The target was a DUF2059 domain-containing protein from a Chthoniobacterales bacterium, possibly a single domain of the full protein. Its site was a largely helical surface, with methionine, leucine and other nonpolar side chains bordered by glutamines. The structures and outcomes described here all came from computation, and none was measured in an experiment.

Target sequence: MKNYIAGFALLCSLLVAQAAPPSDQSIEKMLQVMQVQKMLDQIITQMDSAMQAGLPQGLQGQTLTPAQKAKLTDFQSKLSGTIKDELSLAKTKDIYVQVYRETFTQDEINSIIAFYSSPAGKAMVEKVPLAMQKASSLMQARMGPMTQKVQAMTEEFQKEMAKTK

Starting design, a minibinder of 71 residues: MFEKLFPIGFIIKIMERVVKTLRKALRKRRDDGDDDDDDDDDLRIIINAVKGFVKELTKQPKEQAALFSAL

This is the structural model for those sequences.
């Protein structure tokens, strides 16, 4: 009798201990501490830069009349504004909340909030992107020397193949 | 993390829809016989400009891609 009561309490505890879905408010807090708005702003800036560079390149130096240039400028402004508005956090937050509600438990969201609220988490959000940019620049500076070494290896290989003929 | 929710590929798909819509409009103007050569040229200019935008999106610098992947 006593062992059955302890076993039932353990089983009930296991059933109650199932992962709870996270609240929408906790997911919204997580988005805030992760600085999702800043990340979206960076994506929008990158897209706007690609539009300003790419629209003229699609024309490949074609001369436009003043009326054609005005229509293209108007289209570009409307396209940029529409995309920026549709990608805004105000319009996309529901998607983020739904995805995290379906993917994570409340305990996991709480742990993510705690981490990104800590000094280490804040440093990662702010500094990891800068570190990646610096790493990319350093790697690009090595492309010339690496190209020369690969070219030298290729020339040596070609010389060795010529000997076998 | 959030790069996976709104990848550059999603924007590319939207732009492909824009091009398809403009091409349909251009075809309808020719079929109806109401073509104004200036209006057809305007649509072709916008179509070609949008294709240049898509091409630039596919050239995205590696440092910016690394930024989105790091989070």
């Amino acid at each position: 009798m006593k062992n059955y009561i302890a076993g039932f309490a353990l089983l009930c505890s296991l059933l109650v201990a199932q992962a709870a879905p996270p609240s929408d408010q906790s997911i919204e807090k997580m988005l805030q501490v992760m600085q999702v708005q800043k990340m979206l702003d960076q994506i929008i800036t990158q897209m706007d830069s690609a539009m300003q560079a790419g629209l003229p390149q699609g024309l490949q130096g074609q001369t436009l009349t003043p009326a054609q240039k005005a229509k293209l400028t108007d289209f570009q402004s409307k396209l940029s504004g529409t995309i920026k508005d549709e990608l805004s956090l105000a319009k996309t937050k529901d998607i983020y909340v739904q995805v995290y509600r379906e993917t994570f438990t409340q305990d996991e969201i709480n742990s993510i909030i705690a981490f990104y609220s800590s000094p280490a988490g804040k440093a990662m959000v702010e500094k990891v992107p800068l570190a990646m940019q610096k790493a990319s620049s350093l790697m690009q500076a090595r492309m010339g020397p690496m190209t020369q070494k690969v070219q030298a290896m290729t020339e040596e290989f070609q010389k060795e193949m010529a000997k076998t003929k | 993390m959030f790069e996976k929710l709104f990848p550059i590929g999603f924007i590319i798909k939207i732009m492909e829809r824009v091009v398809k819509t403009l091409r349909k409009a251009l075809r309808k103007r020719r079929d109806d016989g109401d073509d104004d050569d200036d209006d057809d040229d305007d649509l072709r200019i916008i179509i070609n400009a949008v294709k240049g935008f898509v091409k630039e999106l596919t050239k995205q610098p590696k440092e910016q891609a690394a930024l989105f992947s790091a989070l």

The binder began with three helices against the site. Its first helix met target residues including Met47, Leu79, Ile83 and Leu87, its second ran from Lys71 and Phe75 to Ala50, and its third touched Ile43 and Pro129. Each variant was built on the baseline, the best design up to that point, and compared with it.

## Variant 1: D42E+I45N

Predicted binding by the D42E+I45N variant trailed far behind that of the baseline. In the binder's second helix, Asp42 had formed a salt bridge with the target's Lys71, while Ile45 had lain against the target's Leu64 and Gln68. The variant could not be placed reliably. Glutamate keeps the charge but lengthens its reach, and asparagine replaces a nonpolar surface with an amide, so either could have been responsible.

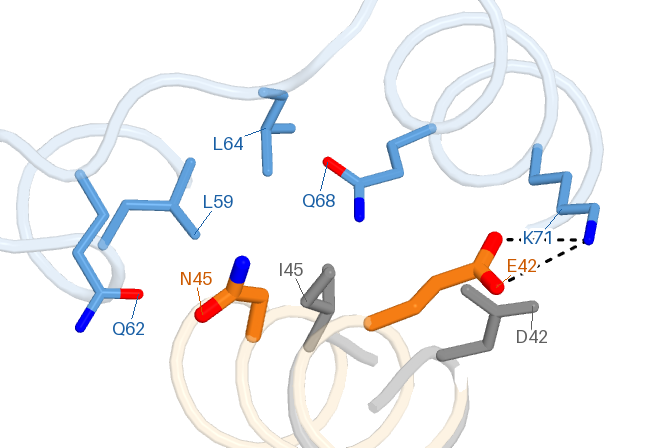
D42E+I45N beside the target's Leu64, Gln68 and Lys71, with old side chains in gray, new ones in orange and target residues in blue. In every panel, a dashed line is a polar contact in that particular model; only those that persist from model to model count as bonds in the text.

## Variant 2: M15F

The sequence containing M15F was predicted to bind the target more tightly. Met15, in the binder's first helix, had touched only the target's Leu79, whereas phenylalanine also reached Met47, Met51 and Ile83. The broad, rigid ring probably filled this nonpolar hollow more completely. Nearby packing rearranged, with binder Val18 gaining target Phe75 and binder Ala49 moving from target Leu55 to Leu72. M15F entered the baseline.

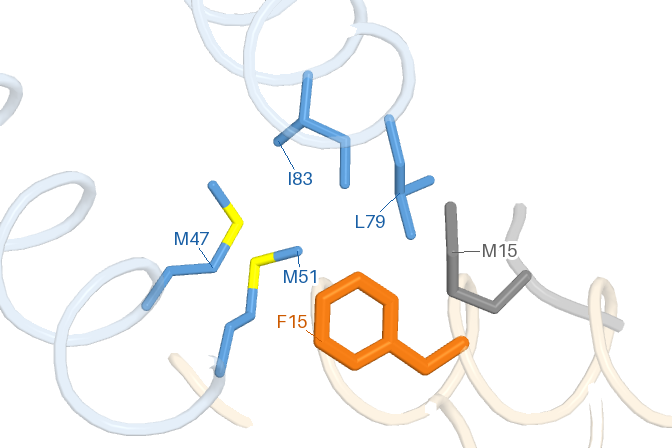
M15F among the target's Met47, Met51, Leu79 and Ile83.

## Variant 3: F53L+L67T

Against the baseline, F53L+L67T likely lost on binding, by a wide computed margin. Phe53, in the binder's second helix, had contacted the target's Met51, Leu55 and Gln76, and the smaller leucine no longer reached Gln76. In the third helix, threonine gave up the contact of Leu67 with the target's Ala135. Both substitutions removed nonpolar bulk, a plausible cause, but their effects could not be separated.

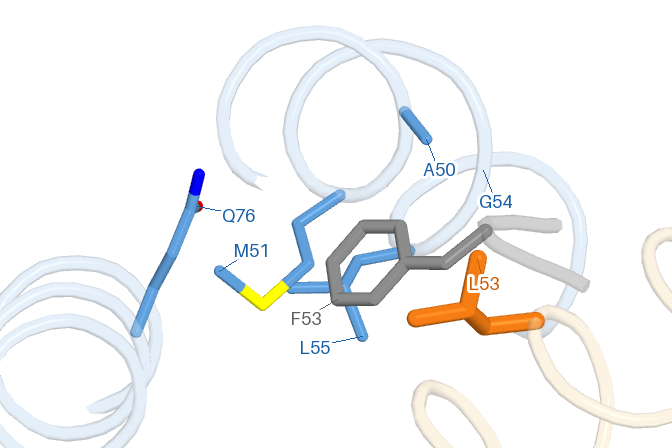
F53L near the target's Met51, Leu55 and Gln76.

## Variant 4: F2S+E56Y

The F2S+E56Y variant was expected to bind much less tightly than the baseline. Binder Phe2 had rested on the target's Met34, Val36 and Met39, but serine found no lasting partner. In the second helix, Glu56 had lain over the target's Ala50 and Ala53, whereas tyrosine met Gly54 and Gln57. The binder shifted, and its Leu57 also left Ala50. Either removing the first ring or adding the second could have unsettled it.

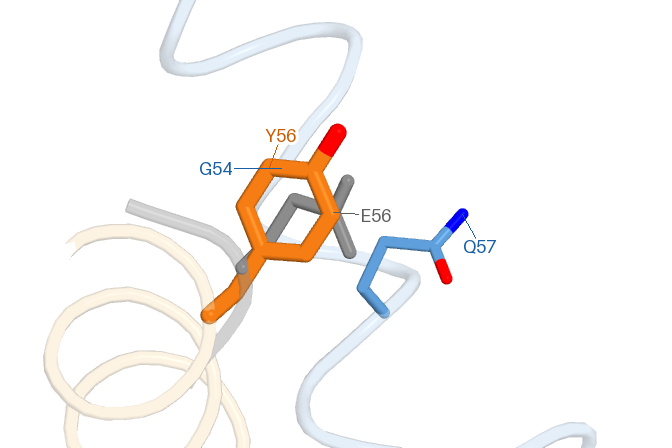
E56Y with the target's Gly54 and Gln57, the old binder superimposed on the new pose.

## Variant 5: I11V+I46L

Modelled binding by the I11V+I46L variant resembled that of the baseline. Valine at binder position 11 kept the contact with the target's Met47. Leucine at 46 kept the target's Phe75 and added Leu72, which binder Ala49 lost. Both substitutions preserved a branched nonpolar side chain, which probably explained the tolerance. Neither was retained.

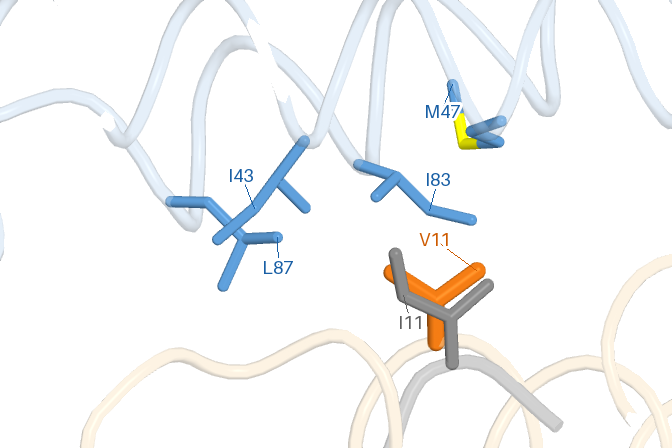
I11V near the target's Ile43, Met47, Ile83 and Leu87.

## Variant 6: L67W

The sequence containing L67W bound with essentially unchanged tightness in the prediction. This residue in the binder's third helix traded the target's Ala135 for Met132. The much larger ring apparently exchanged one peripheral contact for another of similar value, and leucine stayed.

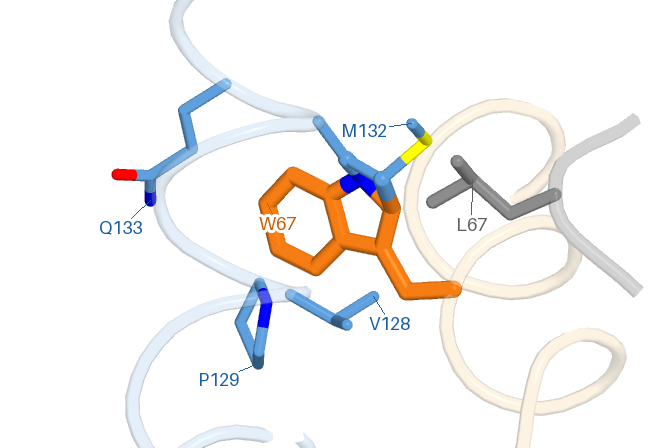
L67W with the target's Val128, Pro129, Met132 and Gln133, the old binder overlaid on the new pose.

## Variant 7: Q60R

Against the baseline, Q60R likely tied on predicted binding. Gln60, in a binder loop, had only grazed the target's Gln46. Arginine hydrogen-bonded to the target's Ser49 and lay against Ser49 and Ala50. An exposed hydrogen bond competes with water, which may be why the added contacts did not earn it a place.

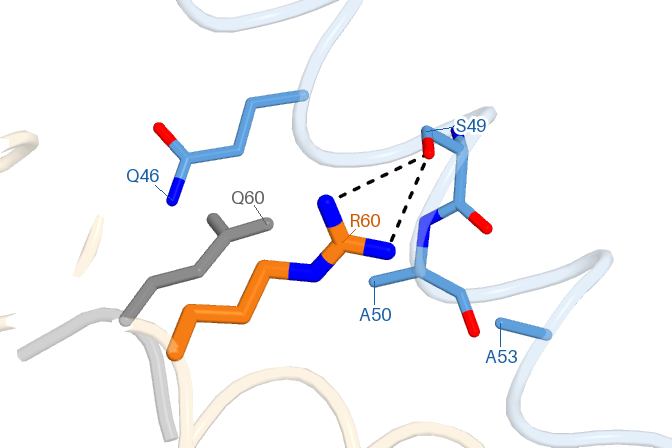
Q60R beside the target's Gln46, Ser49 and Ala50.

## Variant 8: L5N+A49L

The L5N+A49L variant was expected to bind far less tightly than the baseline. Binder Leu5 had leaned on the target's Tyr96, and binder Ala49 on the target's Leu72. No dependable arrangement emerged for the variant. Asparagine may have spoiled a nonpolar contact, or leucine may have been too large for a space suited to a methyl group.

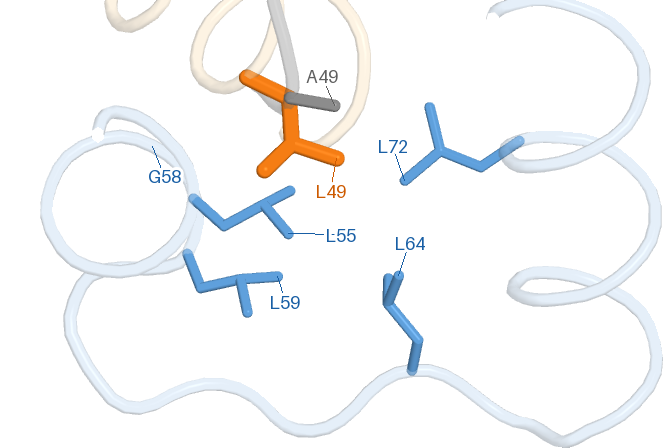
A49L among the target's Leu55, Leu59, Leu64 and Leu72.

## Variant 9: I8M

Computed binding by the I8M variant was similar to that of the baseline. In the binder's first helix, methionine touched the target's Gln46 just as isoleucine had. A longer nonpolar chain seemed to offer nothing extra against this polar neighbour, so Ile8 remained.

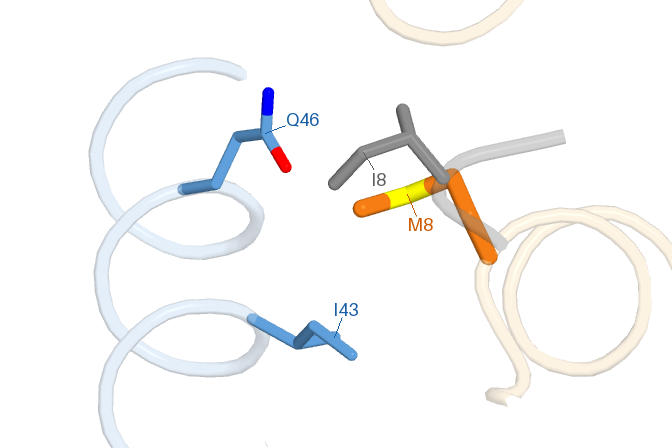
I8M beside the target's Ile43 and Gln46.

## Variant 10: A49Y

The sequence containing A49Y was predicted to bind far more loosely. The contact of binder Ala49 with the target's Leu72 gave way to a complex with no well-defined pose. This time position 49 had changed alone. Together with the earlier leucine variant, the result suggested that the second helix sat too close to the target here to admit a large side chain.

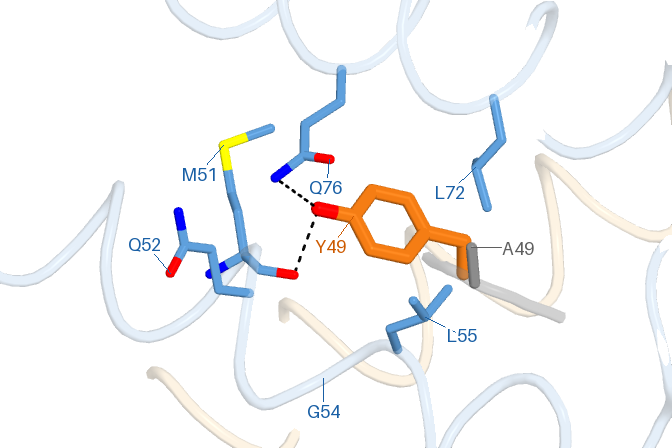
A49Y near the target's Met51, Leu55, Leu72 and Gln76.

## Variant 11: E56R+E63D

Against the baseline, E56R+E63D likely lost heavily on predicted binding. Arginine at binder position 56 left the target's Ala50 and Ala53 and hydrogen-bonded to Gln57. In the third helix, the shorter aspartate lost the contact of Glu63 with the target's Ser136. As in the tyrosine variant, the binder moved, its Phe53 leaving target Gln76 and its Leu57 leaving target Ala50. The repetition cast suspicion on position 56 without isolating it.

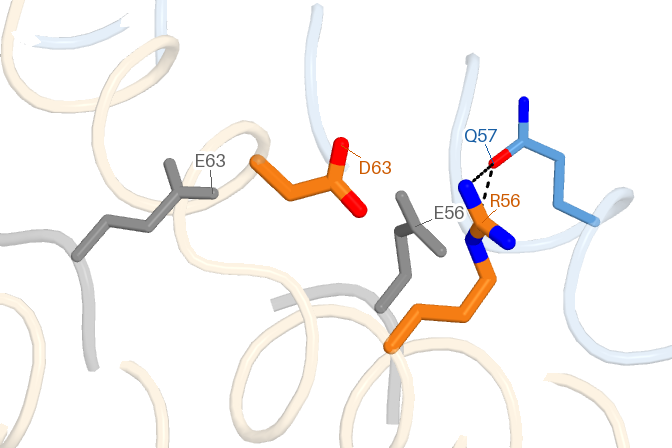
E56R+E63D with the target's Gln57, the old binder superimposed on the new pose.

## Variant 12: E56I

The E56I variant was expected to bind much more weakly than the baseline. Isoleucine also abandoned the target's Ala50 and Ala53 for Gln57. The binder shifted again, pulling its Ile11 and Phe15 off the target's Met47. A substitution at 56 was therefore enough on its own. Since aromatic, basic and branched replacements all accompanied a shift, glutamate probably helped hold the helix in register, though the contacts did not reveal how.

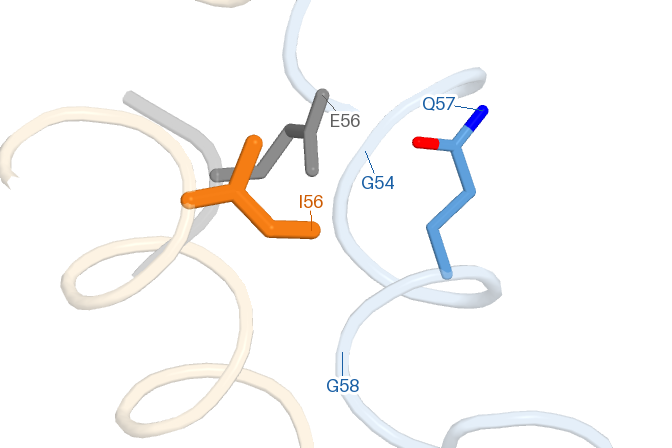
E56I near the target's Gly54, Gln57 and Gly58, the old binder overlaid on the new pose.

## Variant 13: K55I+A66V

Predicted binding by the K55I+A66V variant roughly matched that of the baseline. Isoleucine at binder position 55 touched the target's Gln57 as lysine had, suggesting that the charge mattered little. Position 66, in the third helix, had no persistent target partner before or after. Binder Leu5 and Phe6 both left the target's Tyr96 without evident net cost. The pair was not kept.

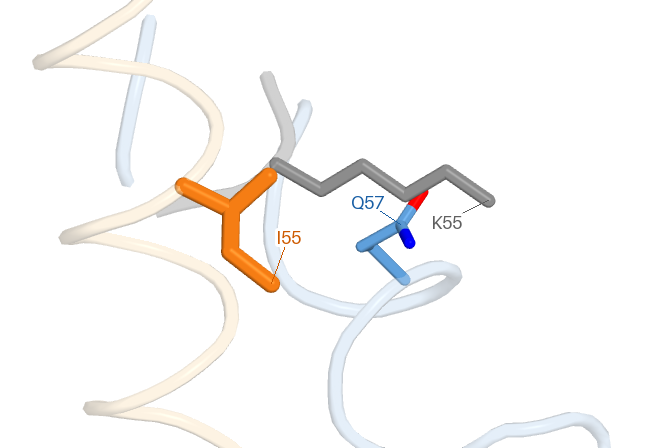
K55I beside the target's Gln57.

## Variant 14: V18A

The sequence containing V18A was modelled as binding far more loosely. Val18, in the binder's first helix, had lain against the target's Phe75, and with alanine the binder found no reliable placement. Removing two methyl groups probably left a gap beside that ring, although it might also have loosened the binder's own core.

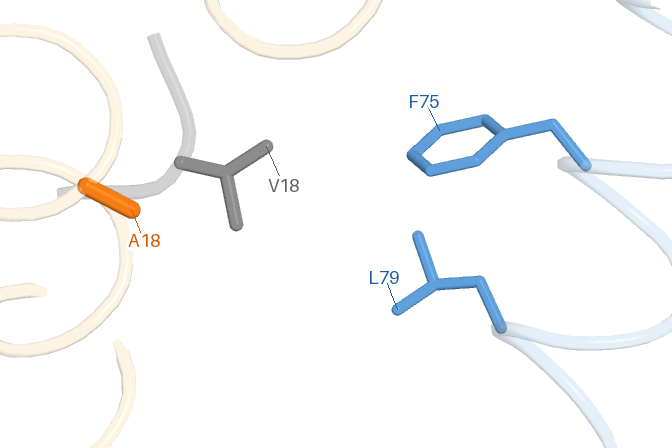
V18A near the target's Phe75 and Leu79.

## Variant 15: N48Q

Against the baseline, N48Q likely tied on computed binding. Asn48, in the binder's second helix, had just brushed the target's Gly58, while the longer glutamine hydrogen-bonded to Gln62 in a target loop. As with Q60R, a new polar contact at the rim seemed to add little, and it was not adopted.

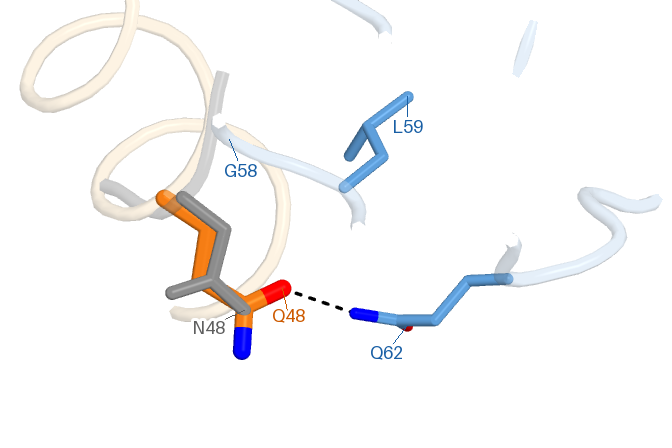
N48Q near the target's Gly58, Leu59 and Gln62.

## Variant 16: F53W

The F53W variant was expected to bind more tightly than the baseline. Tryptophan kept the binder's contacts with target Met51 and Gln76, exchanged Leu55 for Gly54, and formed a hydrogen bond to the backbone of Met51. Binder Val18 also gained target Leu79. The indole offers a wider face and an NH donor that phenylalanine lacks, and both probably helped, consistent with the poor showing of the leucine variant. F53W joined M15F in the baseline.

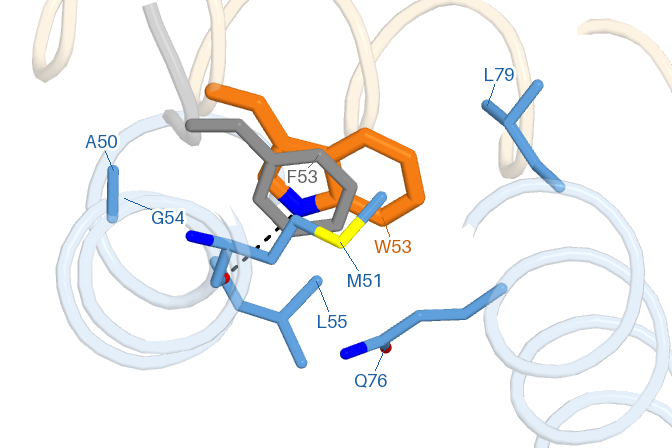
F53W among the target's Met51, Gly54, Leu55 and Gln76.

## Variant 17: I8M

On the updated baseline, I8M again left predicted binding about the same. Binder Ile8 had rested on the target's Gln46, whereas methionine only skimmed Ile43, Gln46 and Met47. Its flexible chain apparently found no pocket to settle into, and isoleucine was kept.

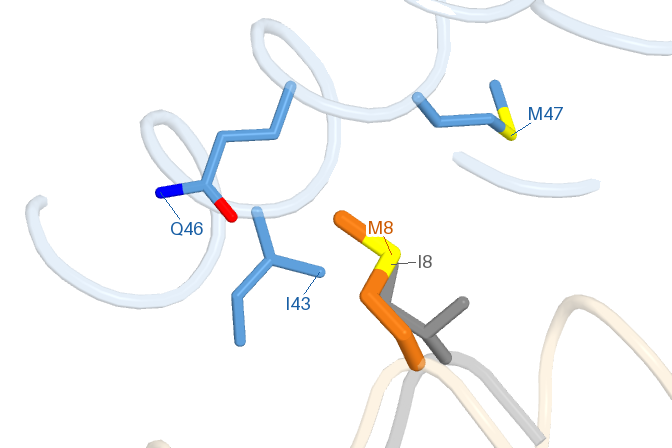
I8M near the target's Ile43, Gln46 and Met47.

## Variant 18: P7I+F68E

The sequence containing P7I+F68E was predicted to bind more tightly. Binder Pro7 had lacked a stable partner, but isoleucine packed against the target's Ile43. Binder position 68 made no lasting target contact as either phenylalanine or glutamate. The pose shifted: binder Phe2 left target Val36, Met39 and Tyr96, while binder Glu3 and Lys4 reached Met39. Replacing proline may have regularized the first helix, and glutamate may have suited an exposed position, but neither was tested alone. Both were carried forward.

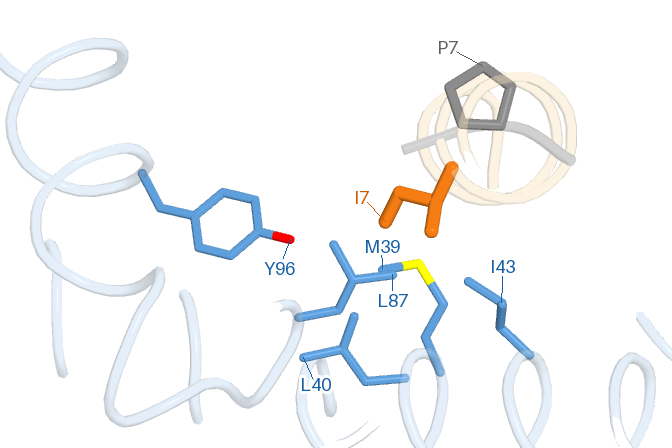
P7I near the target's Met39, Leu40, Ile43, Leu87 and Tyr96.

## The resulting design

The best design overall carried P7I+M15F+F53W+F68E and was predicted to bind far better than the starting design, with a confidently modelled interface.

Final sequence: MFEKLFIIGFIIKIFERVVKTLRKALRKRRDDGDDDDDDDDDLRIIINAVKGWVKELTKQPKEQAALESAL

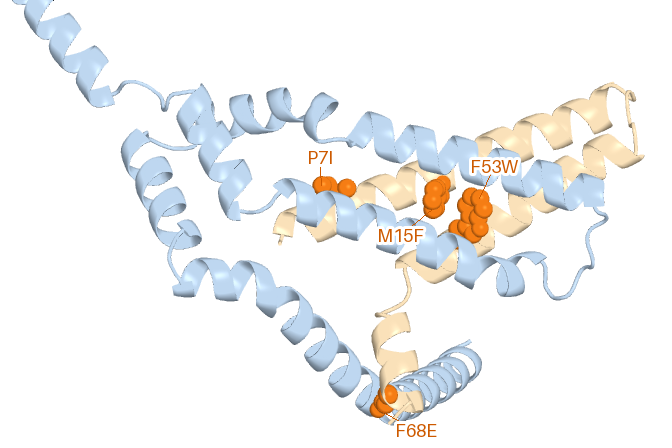
The whole final complex, with the target in pale blue, the binder in pale orange and side chains that differ from the start as orange spheres.

The predictions favored nonpolar packing by the binder's first two helices, centred on two aromatic residues. Binder Phe15 filled the space among target Met47, Met51, Leu79 and Ile83. Binder Trp53 lay against target Met51, Gly54, Phe75 and Gln76 and hydrogen-bonded to the Met51 backbone. Branched side chains supported them: binder Val18 and Ile46 on target Phe75, and binder Ile11 on target Met47, Ile83 and Leu87, with conservative exchanges tolerated at 11 and 46. Binder Ile7 covered target Ile43, though its benefit was seen only together with Glu68.

The predictions also favored keeping alanine at binder position 49, against target Leu72, and glutamate at 56, over target Ala50 and Ala53. Binder Asp42, paired with target Lys71, and binder Ile45, on target Leu64, were safest left alone, on the evidence of a joint substitution. Extra rim hydrogen bonds and the changes tried at binder positions 8, 55 and 66 offered no predicted gain. The changes they most clearly disfavored were enlarging Ala49, shrinking Val18 and replacing Glu56.